# Reading an antibody interface with GrpE, edit by edit

The surface this antibody Fv covers on GrpE from Gordonia centers on a loop of small and acidic residues, flanked by strands and helices bearing both charged and hydrophobic side chains. All structures and binding effects here are computed estimates, and none has been tested at the bench.

Target sequence: MNDVDAADRMQQLAERVEDLTRVVVRQGQALDQLVDADRARSAGPDLPLLVELFAIFVDADACARTDAAFAAIAGSLERLITGRGGEIINPSVGDAFEVSTMEAVDVRPVDGDATPRTVAELIRPGLLVGPRSVRPAMVTVFGD

Starting design: VH: EVQLQQSGAELVKPGASVKLSCTASGFSFNDYSMHWVKQRPEQGLEWIGRINPERGYIKYDPKFQGKATITADTSSNTAYLQLSSLTSEDTAVYYCARQQFLQYWGQGTTLTVSS VL: DIVLTQSQKFMSTSVGDRVSVTCKASQNIYDSVAWYQQKPGQSPKALIYSADYRDSGVPDRFTGSGSGTDFTLTISNVQSEDLAEYFCQQYLGGRATFGGGTKLEIK

Predicted starting complex, target first:
Amino acid sequence: MNDVDAADRMQQLAERVEDLTRVVVRQGQALDQLVDADRARSAGPDLPLLVELFAIFVDADACARTDAAFAAIAGSLERLITGRGGEIINPSVGDAFEVSTMEAVDVRPVDGDATPRTVAELIRPGLLVGPRSVRPAMVTVFGD
Amino acid sequence: EVQLQQSGAELVKPGASVKLSCTASGFSFNDYSMHWVKQRPEQGLEWIGRINPERGYIKYDPKFQGKATITADTSSNTAYLQLSSLTSEDTAVYYCARQQFLQYWGQGTTLTVSS
Amino acid sequence: DIVLTQSQKFMSTSVGDRVSVTCKASQNIYDSVAWYQQKPGQSPKALIYSADYRDSGVPDRFTGSGSGTDFTLTISNVQSEDLAEYFCQQYLGGRATFGGGTKLEIK
């Protein structure tokens, strides 16, 4: 990929982030109105909203290492998710593989001091709501 | 060889704050979560929280929310535990440990909170 | 909040015996369990993860078993150096709590 293609891709991502930021603000405002209406009907986590916030979080988080604006957006989305009963599942290298919250998308040979059946790479974070793994974290694992 | 070297013993007054350190070597610091554990003789082991240095994600046990602050400095391969508003209940040995099932442990730092 | 209970605070045994340390979770934690050994004056040492997988360098006489809510660390052919306190830990979903510990004395 040449420098022009990389610059075009970063511009497209920046525009998507601006669009997503506006959506999150509007969703927050709409949610305040819906919370008032919903209190007469039911109580509990709003799974559809949490899934949408999580999808945006994953996109922002993917860019967060190289861009502080994306890191700030990811942090804000994480706070929104946790404030509404969600939890980000964010395994690190060496964490034991957990079938309840993770999905192994590839297996790698054990190398160096790596421990069998542990996370080798986080591909995508997961979303937990209460006891339910709504979106498993996607990982590669060291085999045995 | 994986090593976690913790800072030396601390004697502090009630109401103060303290910052304990854990310096890592022998592995890629950014890749692994770093955990903090409190040990008191009558209370056993208590998990305080963890940080993933690469992404800066932090989780705390609710019991330590507001008491503990976990940070990491990737340029020095060092994780930190700051404890605020110290009381006698904070007198303990504090360990750092690498990764979720705590495969490697530091030597521990004794904190004594005394008037 | 997930509570781990180790019902035996103290256990006494002899060299060559088999001893089992139990750990009960307040809810299903699948196999997200680790076991630790802490000898007097030392840091804890990992023994078992994922309920029944030995960490590297741990002798075969240490065996983990169980799933769901009931877990066991079994020490066969107990040796004098096994004098220690043993802790279970749950790590479901990236959080952690510990059992209260079981002190093993060797006679």

Numbering is sequential along each chain. Antibody residues are labeled VH or VL, and all others belong to the target. Each mutant is made from, and compared with, the working design, meaning the best so far.

## VH N52Y + VL G94T

The predicted change in binding for VH N52Y + VL G94T is a decrease. VH Asn52, in CDR-H2, hydrogen-bonds to target Ser92, while VL Gly94, in CDR-L3, grazes Glu98. The mutant cannot be placed reliably. Added bulk may crowd either site, but the two effects cannot be separated.

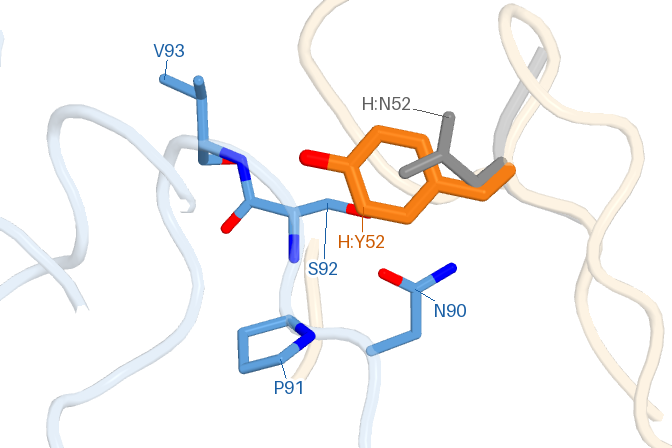
VH N52Y overlaid on the earlier pose near Ser92 and Val93, with the old side chain gray, the new one orange and target residues blue. Here and below, any dashes link polar atoms that lie close in one sampled model; a bond that most other predictions lack is treated as absent in the text.

## VH N52D

Introducing VH N52D is predicted to raise binding. Aspartate is about the size of asparagine and keeps the hydrogen bond to Ser92. Elsewhere, VH Arg50 gains a salt bridge to Asp95 and VL Tyr53 meets Pro116, while VH Glu54 loses its bridge to Arg65 and VH Phe101 leaves Thr118. The new negative charge may help orient VH Arg50. This mutant becomes the working design.

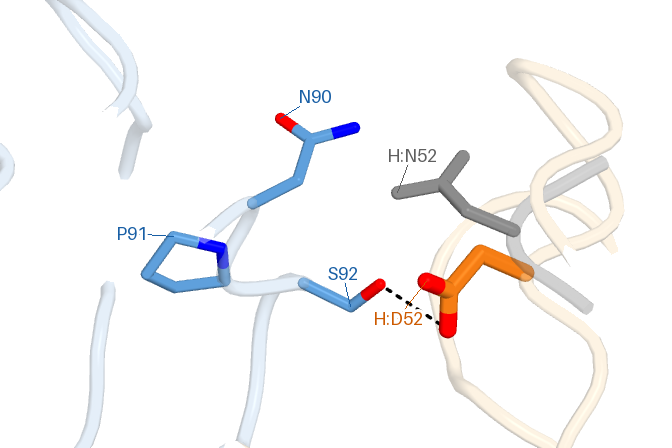
VH N52D beside target Asn90, Pro91 and Ser92.

## VH D31E + VH Y57W + VH Q100N

The bottom line on VH D31E + VH Y57W + VH Q100N is greatly improved predicted binding. In CDR-H1, VH Glu31 keeps a backbone hydrogen bond to Val93 and now also rests against it. In CDR-H2, VH Trp57 trades tyrosine's hydrogen bond to Asp61 for contact with target Phe57, still touching Asn90. In CDR-H3, VH Asn100 stays against Asp95, adds contact with Ala96 and hydrogen-bonds to both.

A broader ring plausibly suits the aromatic neighbor, and a shorter amide the loop, but no single edit can take the credit. All three are carried forward.

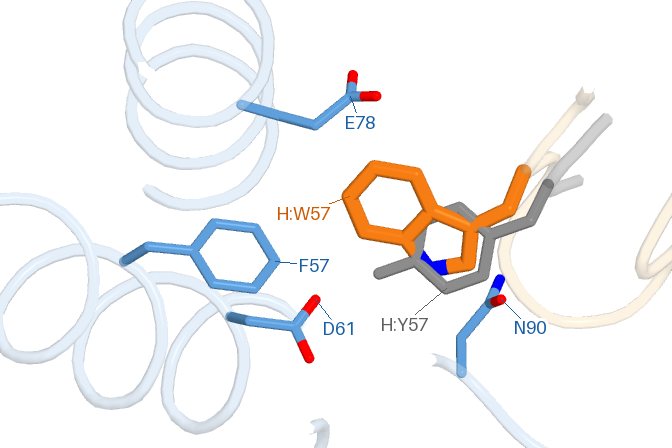
VH Y57W among target Phe57, Asp61, Glu78 and Asn90.

## VH R50H

For VH R50H, the computed change in binding is a large decrease. VH Arg50, in CDR-H2, forms a salt bridge with Asp95 and a hydrogen bond to the Asn90 backbone. Histidine is shorter and mostly neutral, so it probably cannot do both jobs, though the mutant gives no dependable pose to inspect.

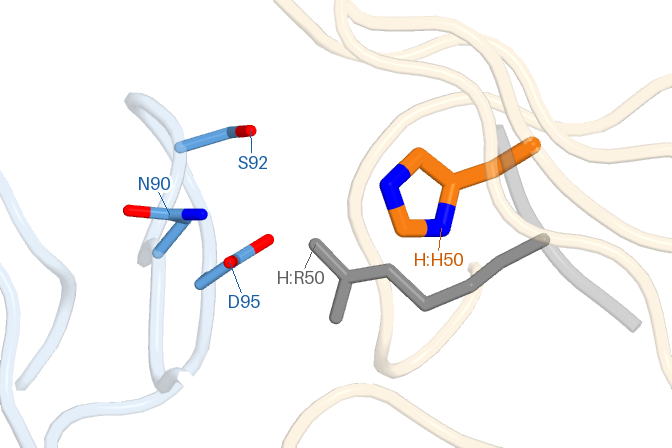
VH R50H near target Asn90, Ser92 and Asp95.

## VH E31I + VH R55Q

Introducing VH E31I + VH R55Q is expected to lower binding sharply. VH Glu31 lies against Val93, and VH Arg55, in CDR-H2, pairs with Asp61 despite the nearby positive charge of Arg65. Neutral glutamine cannot form that salt bridge, but the mutant's placement is uncertain and the isoleucine may also contribute.

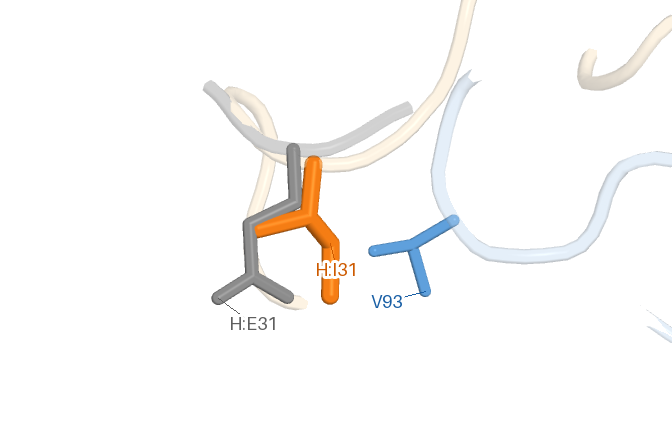
VH E31I overlaid on the earlier pose beside target Val93.

## VH R55Y

The verdict on VH R55Y is much poorer predicted binding. Tyrosine removes both the charge that pairs with Asp61 and any repulsion from Arg65. No trustworthy pose emerges, but the result suggests that the attraction matters more in this design.

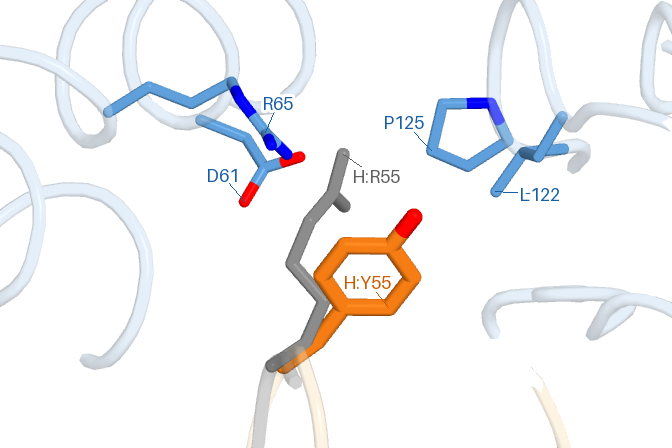
VH R55Y overlaid on the earlier pose near target Asp61, Arg65, Leu122 and Pro125.

## VH P53A + VH W57Y

The modeled effect of VH P53A + VH W57Y is a large decrease in binding. Restoring tyrosine recovers the hydrogen bond to Asp61 and gives contacts with Glu78 and Asn90, but forfeits target Phe57. Aromatic packing may be worth more here than that hydrogen bond. However, although neither residue at VH position 53 steadily touches the target, losing proline could also loosen CDR-H2.

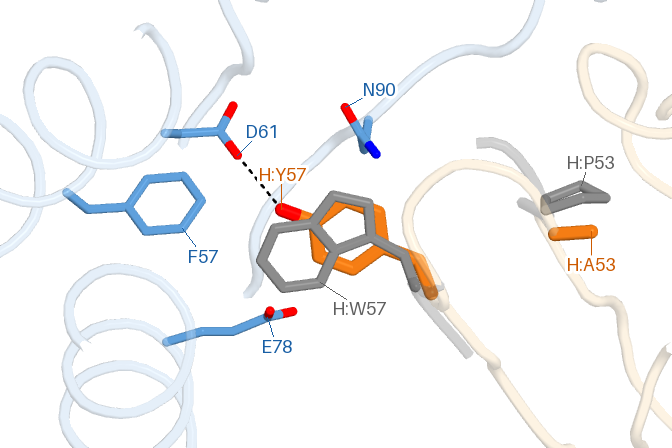
VH W57Y and VH P53A with target Phe57, Asp61, Glu78 and Asn90.

## VH F101T + VL Y91W + VL R95K

Introducing VH F101T + VL Y91W + VL R95K is predicted to weaken binding greatly. In CDR-H3, VH Thr101 still touches Ala96. In CDR-L3, VL Trp91 keeps Ala96 but loses Glu98, and VL Lys95 only brushes Glu87, where arginine forms a salt bridge. VH Gln103 and VL Tyr49 also let go of Thr115, while VH Glu54 gains contact with Arg65. Any of the losses could matter. Note that conserving a charge need not conserve its salt bridge.

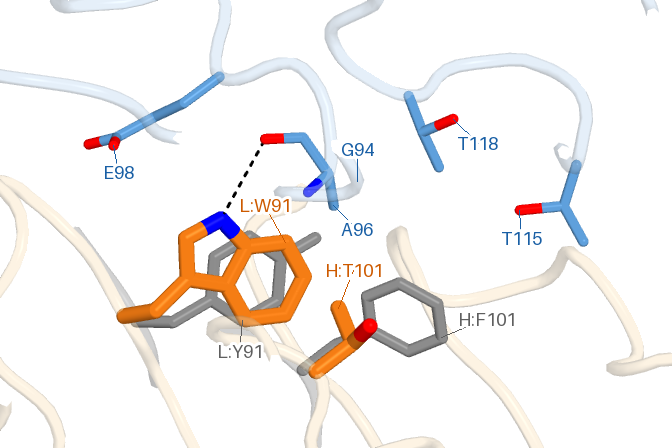
VH F101T and VL Y91W near target Ala96, Glu98 and Thr115.

## VH E54D + VH N100A + VL G93R

The bottom line on VH E54D + VH N100A + VL G93R is far poorer computed binding. In the working design, VH Glu54 in CDR-H2 pairs with Arg65, VH Asn100 holds Asp95 and Ala96, and VL Gly93 in CDR-L3 bonds to Glu98 through its backbone. Shorter reach, a missing amide or a crowding arginine could each hurt, and without a reliable pose the cause stays open.

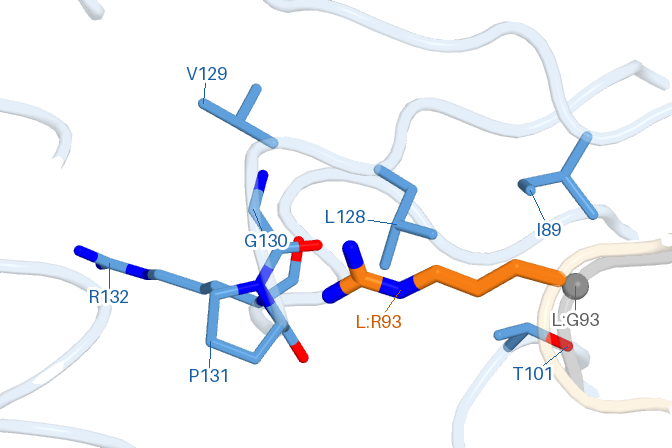
VL G93R overlaid on the earlier pose near target Ile89, Thr101, Leu128 and Arg132.

## VL L92F

The predicted change in binding for VL L92F is an increase. Leucine at this CDR-L3 position only skims Glu98 and Ser100, whereas phenylalanine lies against Ser100, Thr101, Leu128 and Pro131. The larger ring probably covers a partly hydrophobic patch that leucine cannot span. The gain comes even though VH Trp57 loses contact with target Phe57, and the edit joins the working design.

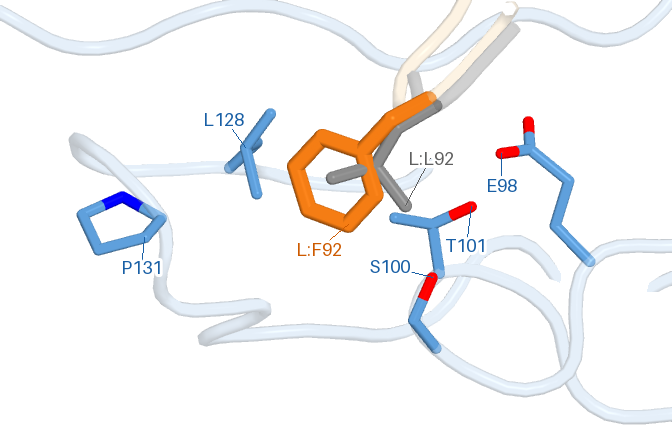
VL L92F among target Glu98, Ser100, Thr101, Leu128 and Pro131.

## VL G94N

Introducing VL G94N is expected to lower binding steeply. VL Gly94 makes only glancing contact with Glu98 and the mutant has no settled placement, so contacts do not explain the loss. CDR-L3 may need glycine's small size or its unusual backbone angles.

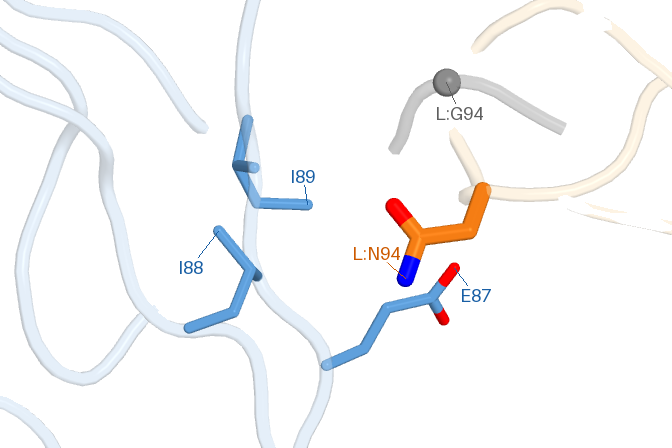
VL G94N overlaid on the earlier pose beside target Glu87, Ile88 and Ile89.

## VH R55Y in the VL Phe92 background

The verdict on VH R55Y in this background is again much poorer predicted binding. This time the antibody shifts position, and the tyrosine meets Arg124 in place of arginine's bridge to Asp61. VH Glu31 loses its hold on Val93, and VL Arg95 sits less closely against Glu87. The arginine may therefore help align the wider interface.

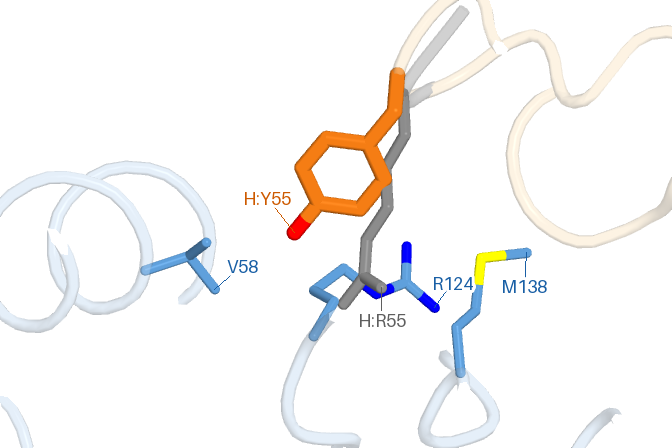
VH R55Y near target Val58, Arg124 and Met138, with the old binder overlaid on the new pose.

## VH Q99N + VL D55Y + VL G94N

For VH Q99N + VL D55Y + VL G94N, the computed change in binding is a large decrease. In CDR-H3, VH Asn99 exchanges a hydrogen bond to the backbone of target Gly94 for bonds to Asp95 and the Val93 backbone. VL position 55, in CDR-L2, has no lasting contact before or after. VL Asn94 gains hydrogen bonds to Glu87 and Ile88.

Among other changes, VH Lys59 loses its bond to Ile88, VH Glu31 loses its bond to Val93, and VL Asp52 replaces VL Asp31 as the partner of Arg117. Since VL G94N alone is strongly unfavorable, it could account for the loss despite its new bonds.

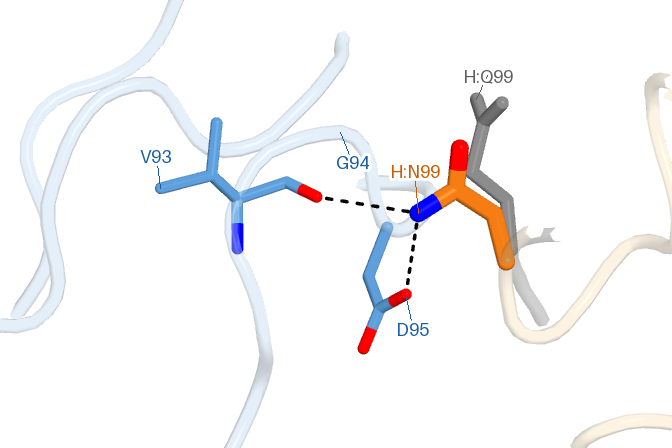
VH Q99N beside target Val93, Gly94 and Asp95.

## VH P53L + VL G94N

Introducing VH P53L + VL G94N is predicted to reduce binding greatly. Neither original residue makes much contact, and the mutant's pose is unresolved. Proline and glycine both shape loops, but VL G94N could explain the result by itself, so little can be concluded about the leucine.

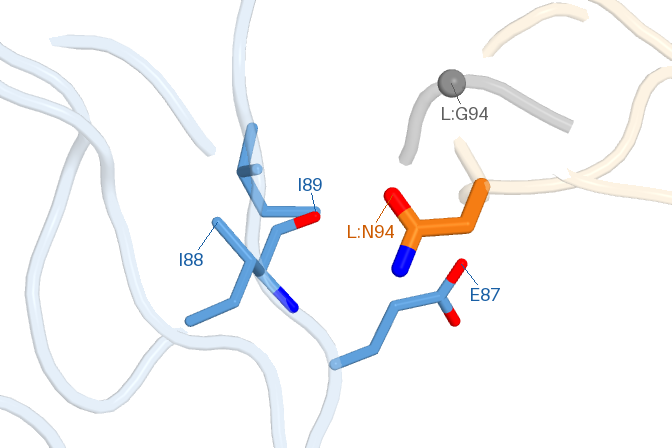
VL G94N overlaid on the earlier pose near target Glu87, Ile88 and Ile89.

## VH E54K + VH Q99N

The bottom line on VH E54K + VH Q99N is improved predicted binding. VH Lys54 touches Arg65 but replaces a salt bridge with neighboring like charges, which does not readily explain a gain. VH Asn99 gives up the bond to target Gly94, bonds to Asp95 and the Val93 backbone, and nestles against Gly94 and Asp95. VH Trp57 also regains target Phe57. A closer fit to the central loop is a plausible cause, though neither edit is tested alone. Both are kept.

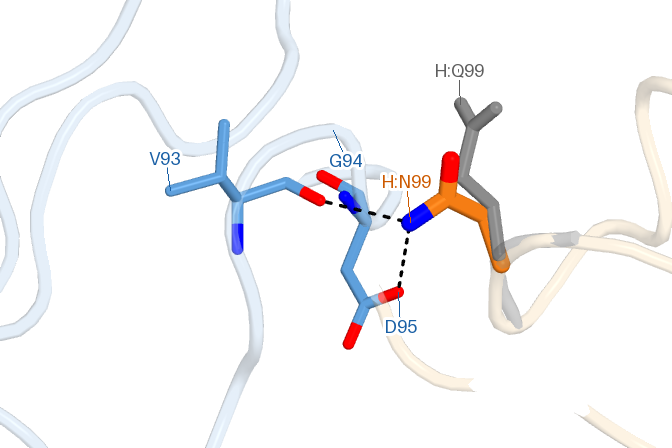
VH Q99N with target Val93, Gly94 and Asp95.

## VH N100T

The modeled effect of VH N100T is a decrease in binding. Threonine preserves the hydrogen bonds to Asp95 and Ala96 but loses the close packing against Ala96, and VH Asn99 no longer presses against Asp95. The branched side chain seems to fit this loop less well.

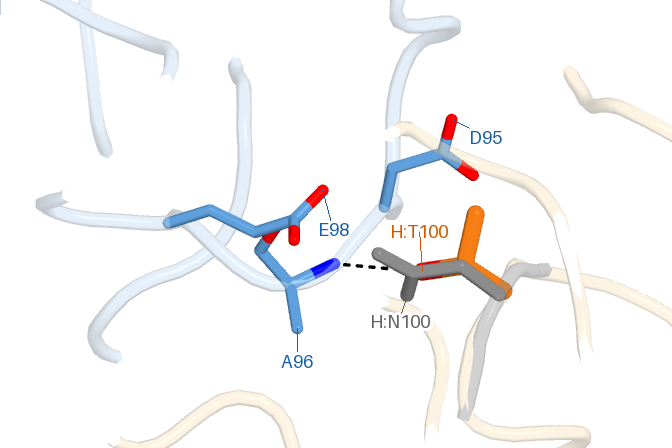
VH N100T beside target Asp95, Ala96 and Glu98.

## What GrpE wants from a binder

The best design carries VH D31E + N52D + E54K + Y57W + Q99N + Q100N together with VL L92F. It is predicted to bind far better than the starting design, and its interface is modeled with confidence.

Final design: VH: EVQLQQSGAELVKPGASVKLSCTASGFSFNEYSMHWVKQRPEQGLEWIGRIDPKRGWIKYDPKFQGKATITADTSSNTAYLQLSSLTSEDTAVYYCARNNFLQYWGQGTTLTVSS VL: DIVLTQSQKFMSTSVGDRVSVTCKASQNIYDSVAWYQQKPGQSPKALIYSADYRDSGVPDRFTGSGSGTDFTLTISNVQSEDLAEYFCQQYFGGRATFGGGTKLEIK

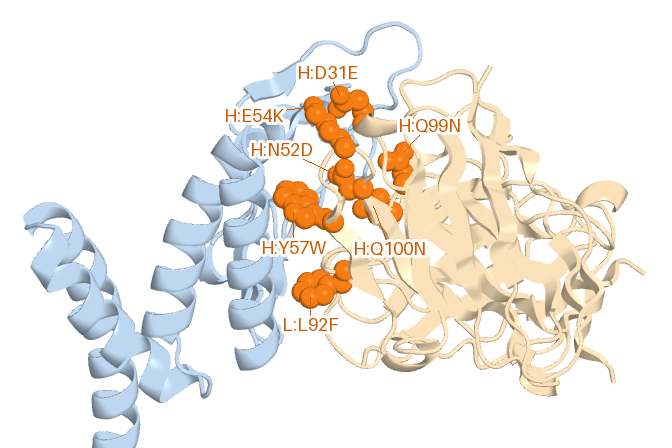
The final complex, with the target pale blue, the binder pale orange and side chains that differ from the start as orange spheres.

The predictions favor compact polar side chains along the target's central loop: aspartate at VH 52 for Ser92, and asparagines at VH 99 and 100 for Val93 through Ala96. They also favor long, positive side chains facing acids, with VH Arg50 at Asp95 and both VH Lys59 and VL Arg95 at Glu87. Aromatic rings suit the flanks, with VH Trp57 against target Phe57 and VL Phe92 against Thr101 and Leu128, while VL Tyr91 covers Ala96 and Glu98. Single edits support the choices at VH 50, 52 and 100 and VL 92; the others rest on grouped edits or contacts alone.

The predictions disfavor histidine at VH 50, threonine at VH 100 and adding a side chain at VL 94. They also argue against neutral replacements for VH Arg55, even though its bridge to Asp61 is not among the final contacts. Bulk at VH 52 and loss of VH Pro53 are suspect, but appear only alongside other edits.